# Side-chain swaps in a minibinder against a Mailhella heme-binding protein

The target was a heme-binding protein from Mailhella, or possibly one domain of it.

Target sequence: MIEQAKVLLALQAAAGLAGEGAPVAVCVTDEHGFLLGFTQMDGCNSHLFLMATAKARTASRMGVSTSQFHARLVREQLTLADFNEESFTSVSGGVPVRDAGGRLLGAVAVSGRRPEEDEELALSLAEMLASHR

Starting minibinder sequence: SLSFAEFVSLVNEALRRYGKNASEALREVFKKAKEDLNDLEKELYRLAARFLIRKYARRKGFSAEELERILEEVFA

This is the structural model for those sequences.
Amino acid sequence: MIEQAKVLLALQAAAGLAGEGAPVAVCVTDEHGFLLGFTQMDGCNSHLFLMATAKARTASRMGVSTSQFHARLVREQLTLADFNEESFTSVSGGVPVRDAGGRLLGAVAVSGRRPEEDEELALSLAEMLASHR
Amino acid sequence: SLSFAEFVSLVNEALRRYGKNASEALREVFKKAKEDLNDLEKELYRLAARFLIRKYARRKGFSAEELERILEEVFA
């Protein structure tokens, strides 16, 4: 499980790292997709909460980034419905958090900007959440 | 010592002012920030700066390699 202290530090850092631009929402989950922490910049709409949580849930339960999941759907000619999960998404911005041994610790997701920008920030936050002391 | 917000601001300002030529400015910011940080804080500051460098370099169309080298050197 991701340490709460790291969750709080990553969430606190997120707004500064995102910088100026459209507001973002950030969701961190455990390895089961249950919420460990959430933050959003002022001005986020409720859809961003739903998207960030769906991205983190997808990444944690599938064990891959939502962009990798998208590539799988395309490659295997599948749709989200084939996975029988109501709140999955293949929009980039959700990434798994793994320890040095590759063990899944949870996931982090960003929503609110372009998908590639959301994923870039999520990857950086994932490294912070996975960092060893 | 620099707070995380101050560190982010100084890194962004160095990048804005000097662009691909920000090596010396960033080195001074990194050295100042590293003072009095514990190991977790050092790692978080390092990863934050790496993100900011990569983002800026991509936006401006130059290679981040030299600036990242300076970052890794100071935080080693």

All structures and binding outcomes described here were computed predictions, not measurements.

## 1. V8N+K55Y

Binder Val8, in helix 1, grazed target Gly16. Binder Lys55, in helix 3, hydrogen-bonded to the backbone of target Ala18 and lay near the like-charged Arg113. Under V8N+K55Y, predicted affinity held steady, so the starting sequence remained the working design.

Asn8 made only glancing contacts, while Tyr55 packed against target Leu17 and Leu121 and hydrogen-bonded to Arg113 and the Glu20 backbone. The binder shifted, and contacts lost elsewhere may have offset these gains.

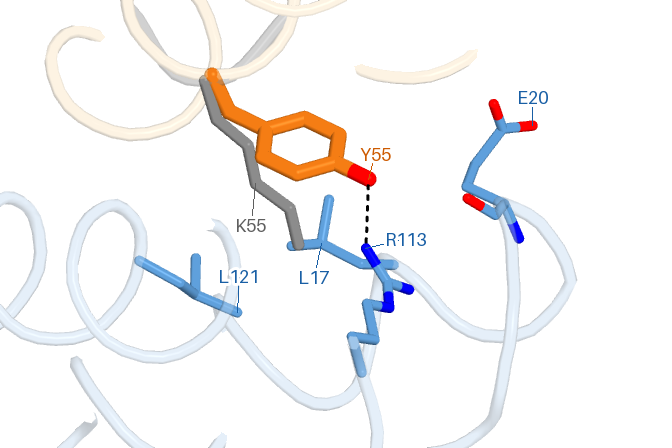
K55Y, with the old binder laid onto the new pose, the old side chain gray, the new one orange, and target Leu17, Glu20, Arg113 and Leu121 blue. Here and below, any dashes link polar atoms that lie close in one sampled model; the description keeps to bonds found in a majority of the models.

## 2. E43N+L44V

In binder helix 3, Glu43 rested against target Ser131, and Leu44 against target Leu9 and Met128. The thing to know about E43N+L44V is that it strengthened the predicted interaction. This mutant became the working design.

Val44 kept both hydrophobic partners, and Asn43 only brushed target Met128. A shorter side chain may have fitted better at 44, or removing a negative charge near target Glu127 may have helped, but the contacts did not settle the matter.

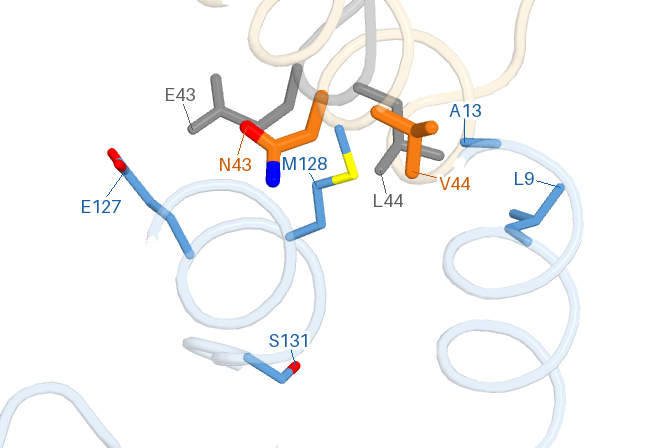
E43N+L44V beside target Leu9, Ala13, Glu127, Met128 and Ser131.

## 3. F51M

Binder Phe51, in helix 3, lay against target Leu17, Glu120, Leu121 and Ser124. As for F51M, it hurt predicted binding badly and was discarded.

The mutant could not be placed reliably on the target. Methionine is hydrophobic too, but its flexible chain probably could not replace the broad, rigid face of a ring.

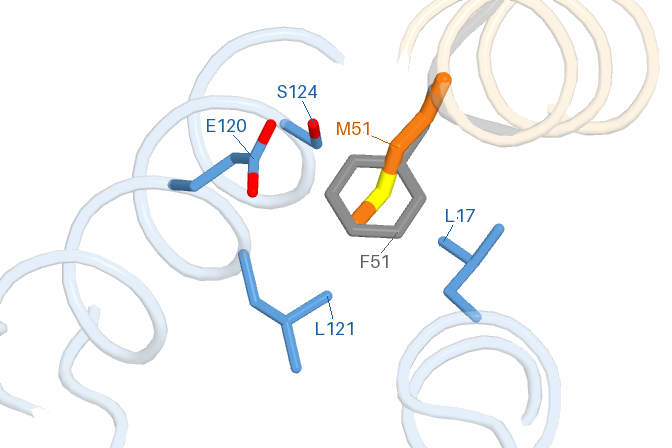
F51M with target Leu17, Glu120, Leu121 and Ser124.

## 4. L40I+R50H

Binder Leu40, early in helix 3, contacted target Ala5, Lys6 and Leu9, while binder Arg50 formed a salt bridge with target Glu127. The L40I+R50H mutant was predicted to bind more loosely than the working design and was dropped.

No dependable bound structure emerged. Isoleucine branches closer to the backbone than leucine, and histidine is shorter than arginine and mostly uncharged, so either swap could have been responsible.

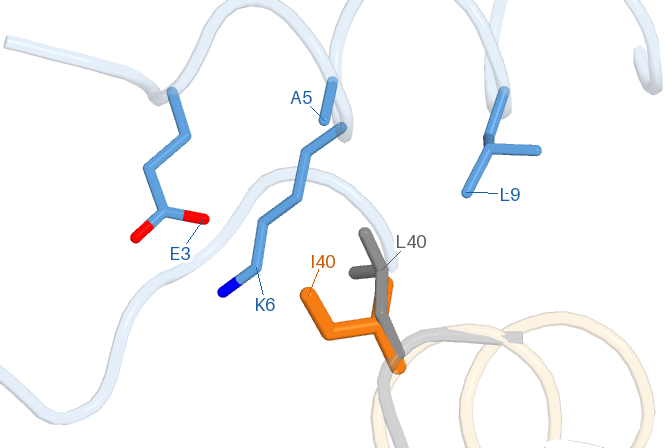
L40I with target Glu3, Ala5, Lys6 and Leu9.

## 5. L40M+K55I

Binder Leu40 touched target Ala5, Lys6 and Leu9, and binder Lys55 donated a hydrogen bond to the target's Ala18 backbone. L40M+K55I seemed to diminish modelled affinity and was not kept.

Met40 retained the same partners, whereas Ile55 lost the hydrogen bond and scarcely reached target Glu120. Losing that polar contact was a plausible cause, although neither swap was tested alone.

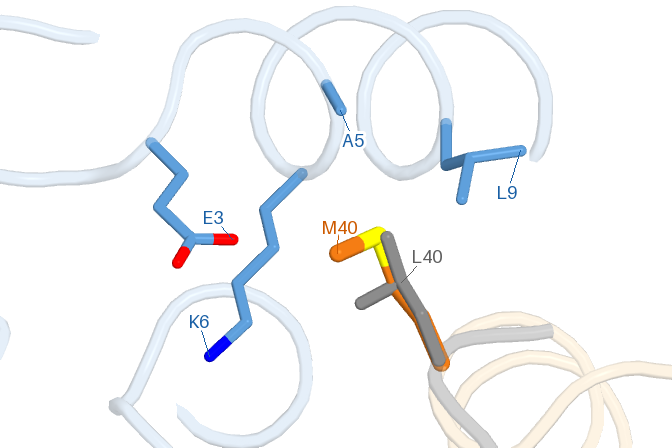
L40M with target Glu3, Ala5, Lys6 and Leu9.

## 6. F51N+R58I

Binder Phe51 covered the patch around target Leu17 and Leu121, and Arg58, two turns along the binder helix, formed a salt bridge with target Glu120. Under F51N+R58I, predicted affinity fell sharply, and the working design stood.

The binding geometry was uncertain. A small polar amide had replaced the ring and a hydrocarbon had replaced the charge, so both packing and charge pairing probably suffered.

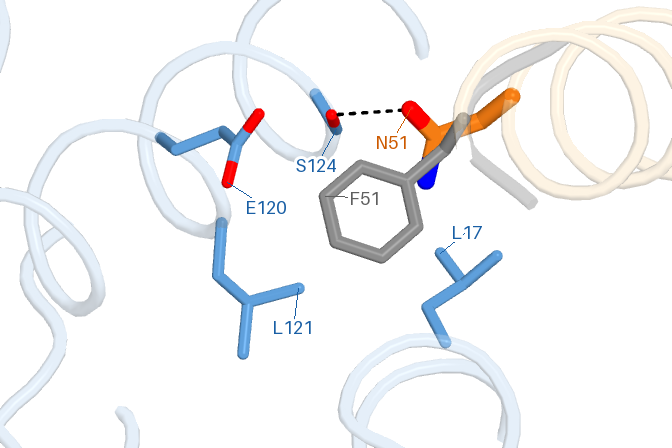
F51N with target Leu17, Glu120, Leu121 and Ser124.

## 7. F51L

Leucine replaced binder Phe51 amid target Leu17, Glu120, Leu121 and Ser124. The main point about F51L is that it greatly weakened the computed interaction. It was rejected.

Again there was no trustworthy placement. Together with the methionine mutant, this suggested that hydrophobicity alone was insufficient and that the site preferred the size and flatness of an aromatic ring.

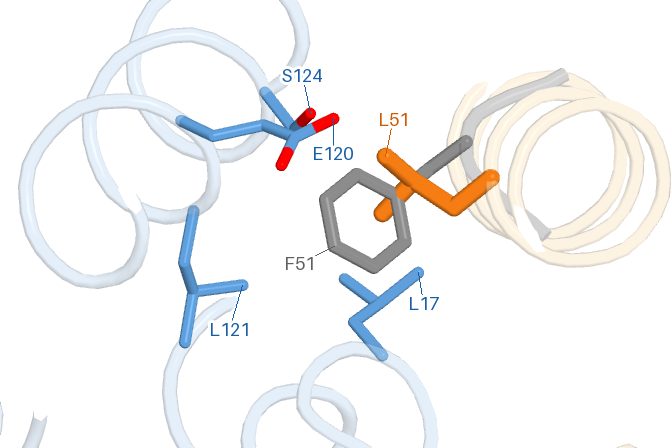
F51L with target Leu17, Glu120, Leu121 and Ser124.

## 8. F51Y

This swap added a hydroxyl to binder Phe51, whose ring met the same target patch. F51Y, for its part, helped predicted binding and entered the working design.

Tyr51 preserved the packing against target Leu17, Glu120, Leu121 and Ser124, and binder Lys55 gained a salt bridge to target Glu117. A ring with a polar tip may have suited this partly hydrophobic, partly polar surface, though no hydrogen bond from the hydroxyl was identified.

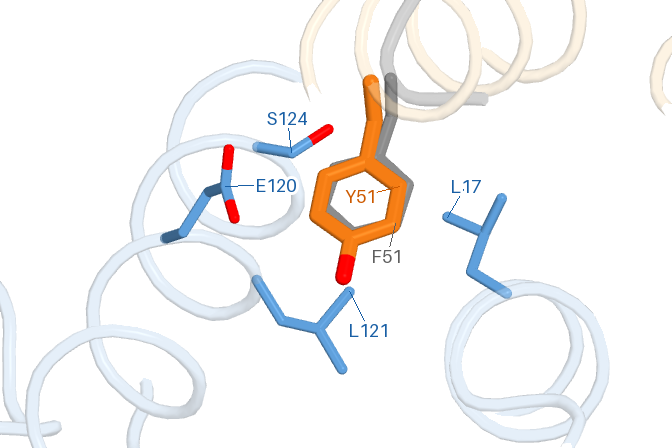
F51Y with target Leu17, Glu120, Leu121 and Ser124.

## 9. D39E

Binder Asp39, in helix 3, had no consistent contact with the target. The D39E mutant was predicted to bind on a par with the working design, which was left unchanged.

Glu39 likewise found no steady partner. Lengthening the side chain while keeping its charge presumably altered little at the interface.

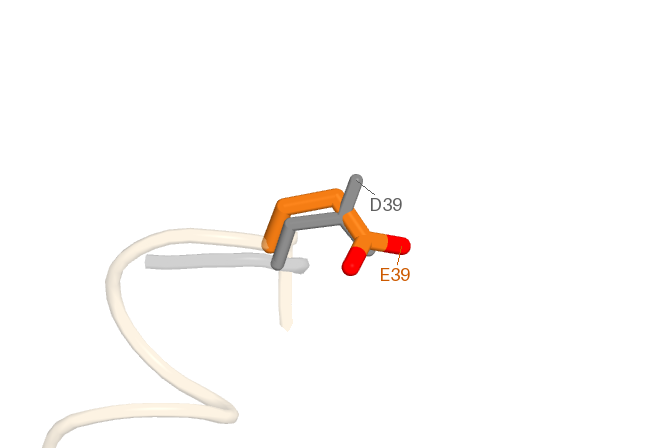
D39E, with no target residue near enough to be drawn.

## 10. N43G+V44L

Binder Asn43 lightly touched target Glu127, Met128, Ser131 and Arg133, while binder Val44 sat against target Leu9 and Met128. N43G+V44L appeared to diminish predicted affinity severely and was set aside.

The complex could not be modelled with confidence. Glycine may have destabilized helix 3, and leucine may have fitted less well than valine. The starting design had docked with Leu44, however, so its bulk alone was an unlikely explanation.

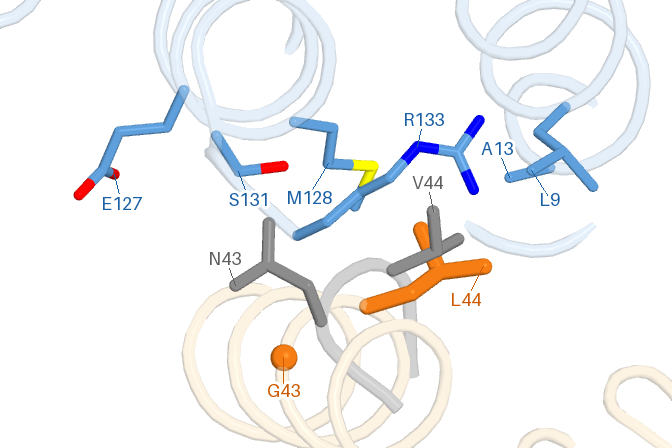
N43G+V44L beside target Leu9, Ala13, Glu127, Met128, Ser131 and Arg133.

## 11. R50K+R58N

Binder Arg50 and Arg58 formed salt bridges with target Glu127 and Glu120, respectively. Under R50K+R58N, computed affinity went down, and both arginines were retained.

Lys50 still paired with target Glu127, but the short, neutral Asn58 made no lasting contact. The missing bridge to target Glu120 was the likelier cause.

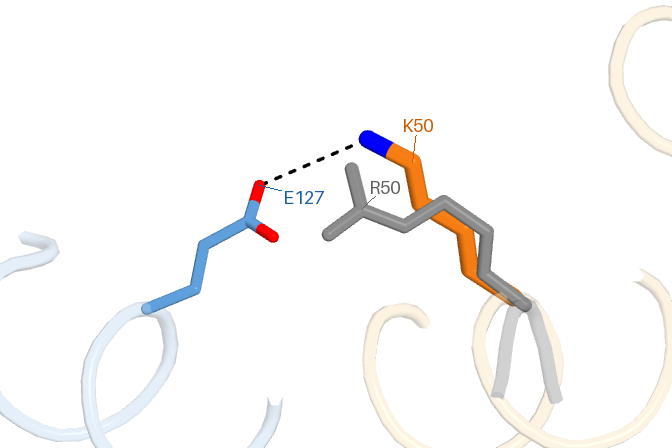
R50K and target Glu127.

## 12. L47I

Binder Leu47, in helix 3, leaned on target Glu127 and Met128. The thing to note about L47I is that it strengthened the modelled interaction. It was carried forward.

Ile47 kept those partners and also reached target Ser124. Because the two side chains are isomers, the gain probably came from shape, with the branch nearer the backbone fitting more closely against the target helix.

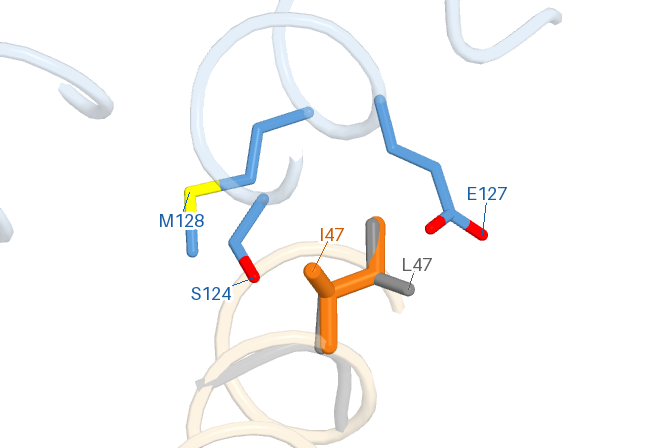
L47I with target Ser124, Glu127 and Met128.

## 13. R50K+R58H

Binder Arg50 was still paired with target Glu127, and binder Arg58 with target Glu120. In the case of R50K+R58H, predicted binding suffered, and the mutant was not adopted.

Lys50 maintained its salt bridge, while His58 had no stable partner. Like asparagine, histidine probably lacked the reach and charge needed to engage target Glu120.

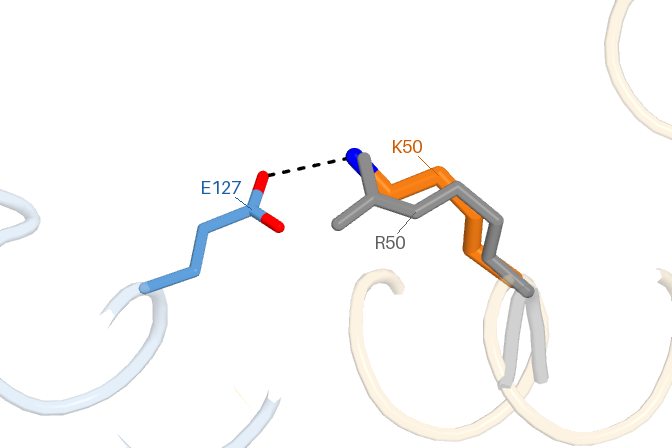
The R50K swap beside target Glu127.

## 14. R50K

Here only binder Arg50, the partner of target Glu127, was changed. The R50K mutant was expected to bind about as tightly as the working design, which kept its arginine.

Lys50 preserved the salt bridge, and binder Leu40 picked up a contact with target Ala5. Either positive residue apparently served at 50, which implicated the loss of Arg58 in mutant 13 and probably in mutant 11.

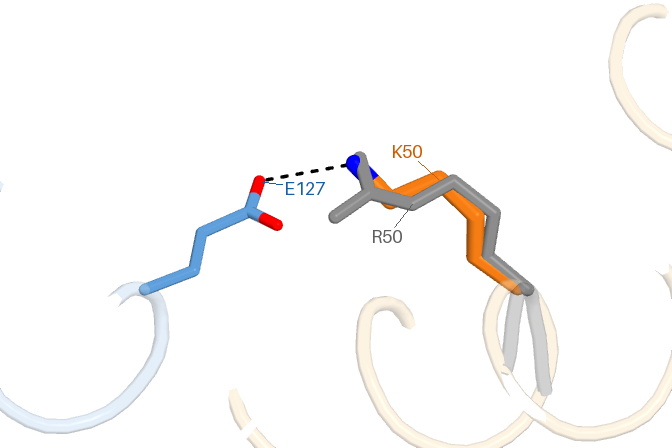
R50K facing target Glu127.

## 15. D39E+A48M

In helix 3, binder Asp39 now skimmed target Arg133, and binder Ala48 contacted target Leu17. D39E+A48M seemed to enhance predicted affinity, and both swaps joined the working design.

Glu39 remained marginal, but Met48 extended across target Ala13, Leu17 and Met128. Binder Phe4 gained contacts with target Leu9 and Gln12, while target Leu17 lost binder Phe4 and Leu52 and gained Val8. Since D39E alone had been neutral in an earlier design, the benefit probably came from methionine filling hydrophobic space that alanine had left open.

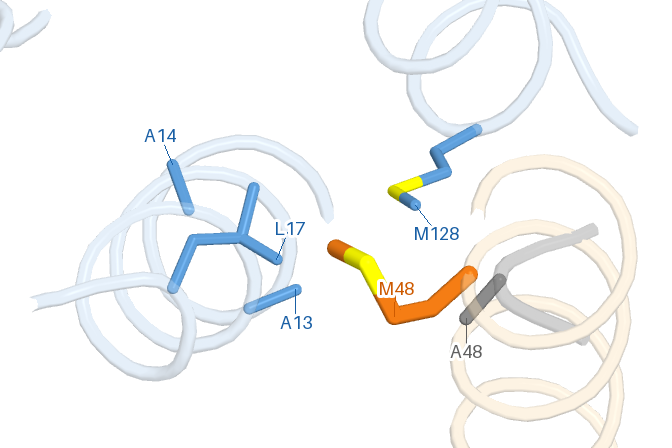
A48M with target Ala13, Ala14, Leu17 and Met128.

## 16. F4V

Binder Phe4, in helix 1, lay across target Leu9, Gln12 and Ala13. Under F4V, predicted affinity stayed about level, and the swap was not kept.

Val4 touched only target Gln12, and binder Val8 and Asn12 lost contacts. Meanwhile binder Arg46 gained a salt bridge to target Glu127, and binder Leu52 returned to target Leu17. Helix 3 may thus have compensated for helix 1.

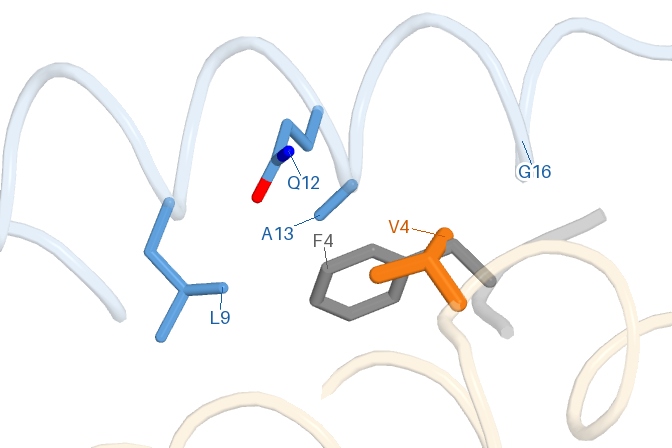
F4V with target Leu9, Gln12, Ala13 and Gly16.

## 17. M48G+Y51W

Binder Met48 spanned target Ala13, Leu17 and Met128, and binder Tyr51 met target Leu17, Glu120, Leu121 and Ser124. The essential point about M48G+Y51W is that it weakened the predicted interaction greatly. It was discarded.

Gly48 made only faint contact, and Trp51 no longer packed against target Glu120. Lost packing at 48, a helix loosened by glycine or an oversized ring could each have contributed.

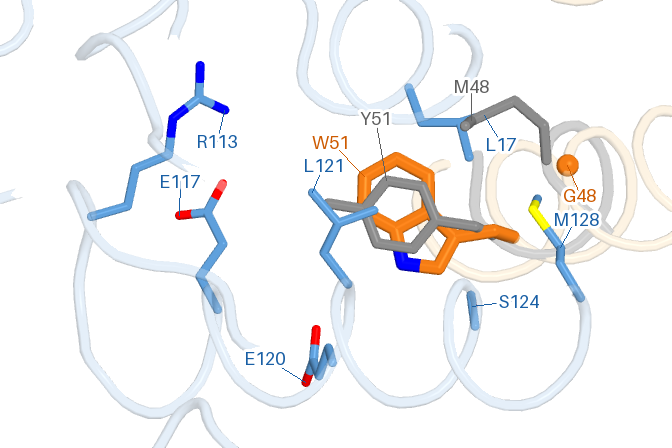
M48G+Y51W among target Leu17, Arg113, Glu117, Glu120, Leu121, Ser124 and Met128.

## The final design and the target's preferences

The best design was mutant 15, which carried D39E+E43N+L44V+L47I+A48M+F51Y. Its interface was modelled confidently, and its predicted binding was far better than that of the starting design.

Final sequence: SLSFAEFVSLVNEALRRYGKNASEALREVFKKAKEDLNELEKNVYRIMARYLIRKYARRKGFSAEELERILEEVFA

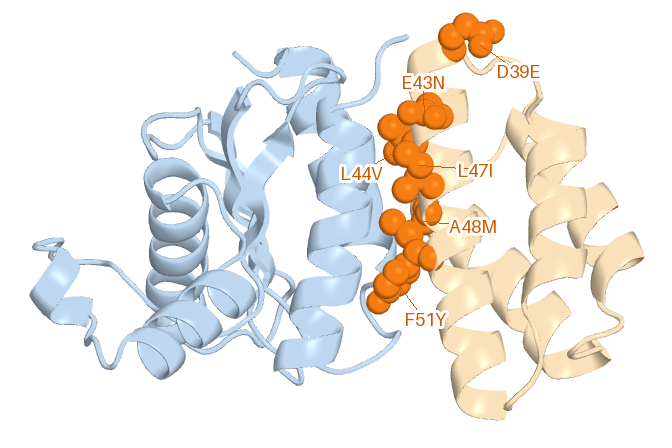
The final complex, with the target pale blue, the binder pale orange and side chains that differ from the start as orange spheres.

The predictions favored an interface carried mainly by binder helix 3. Position 51 called for an aromatic ring against target Leu17 and Leu121, with tyrosine ahead of phenylalanine. Beside it, the preferred combination was a long hydrophobic side chain at 48, isoleucine at 47 and Asn43 with Val44, around target Leu9, Ala13, Leu17 and Met128. Positive charges complemented the target's glutamates: arginine or lysine at 50 for Glu127, and arginine at 58 for Glu120. Binder positions 4 and 39 tolerated the swaps tried.

The predictions argued against non-aromatic residues at 51 and short or neutral residues at 58. On the weaker evidence of paired swaps, they also disfavored glycine at 43 or 48, tryptophan at 51, isoleucine at 55 and replacing Leu40.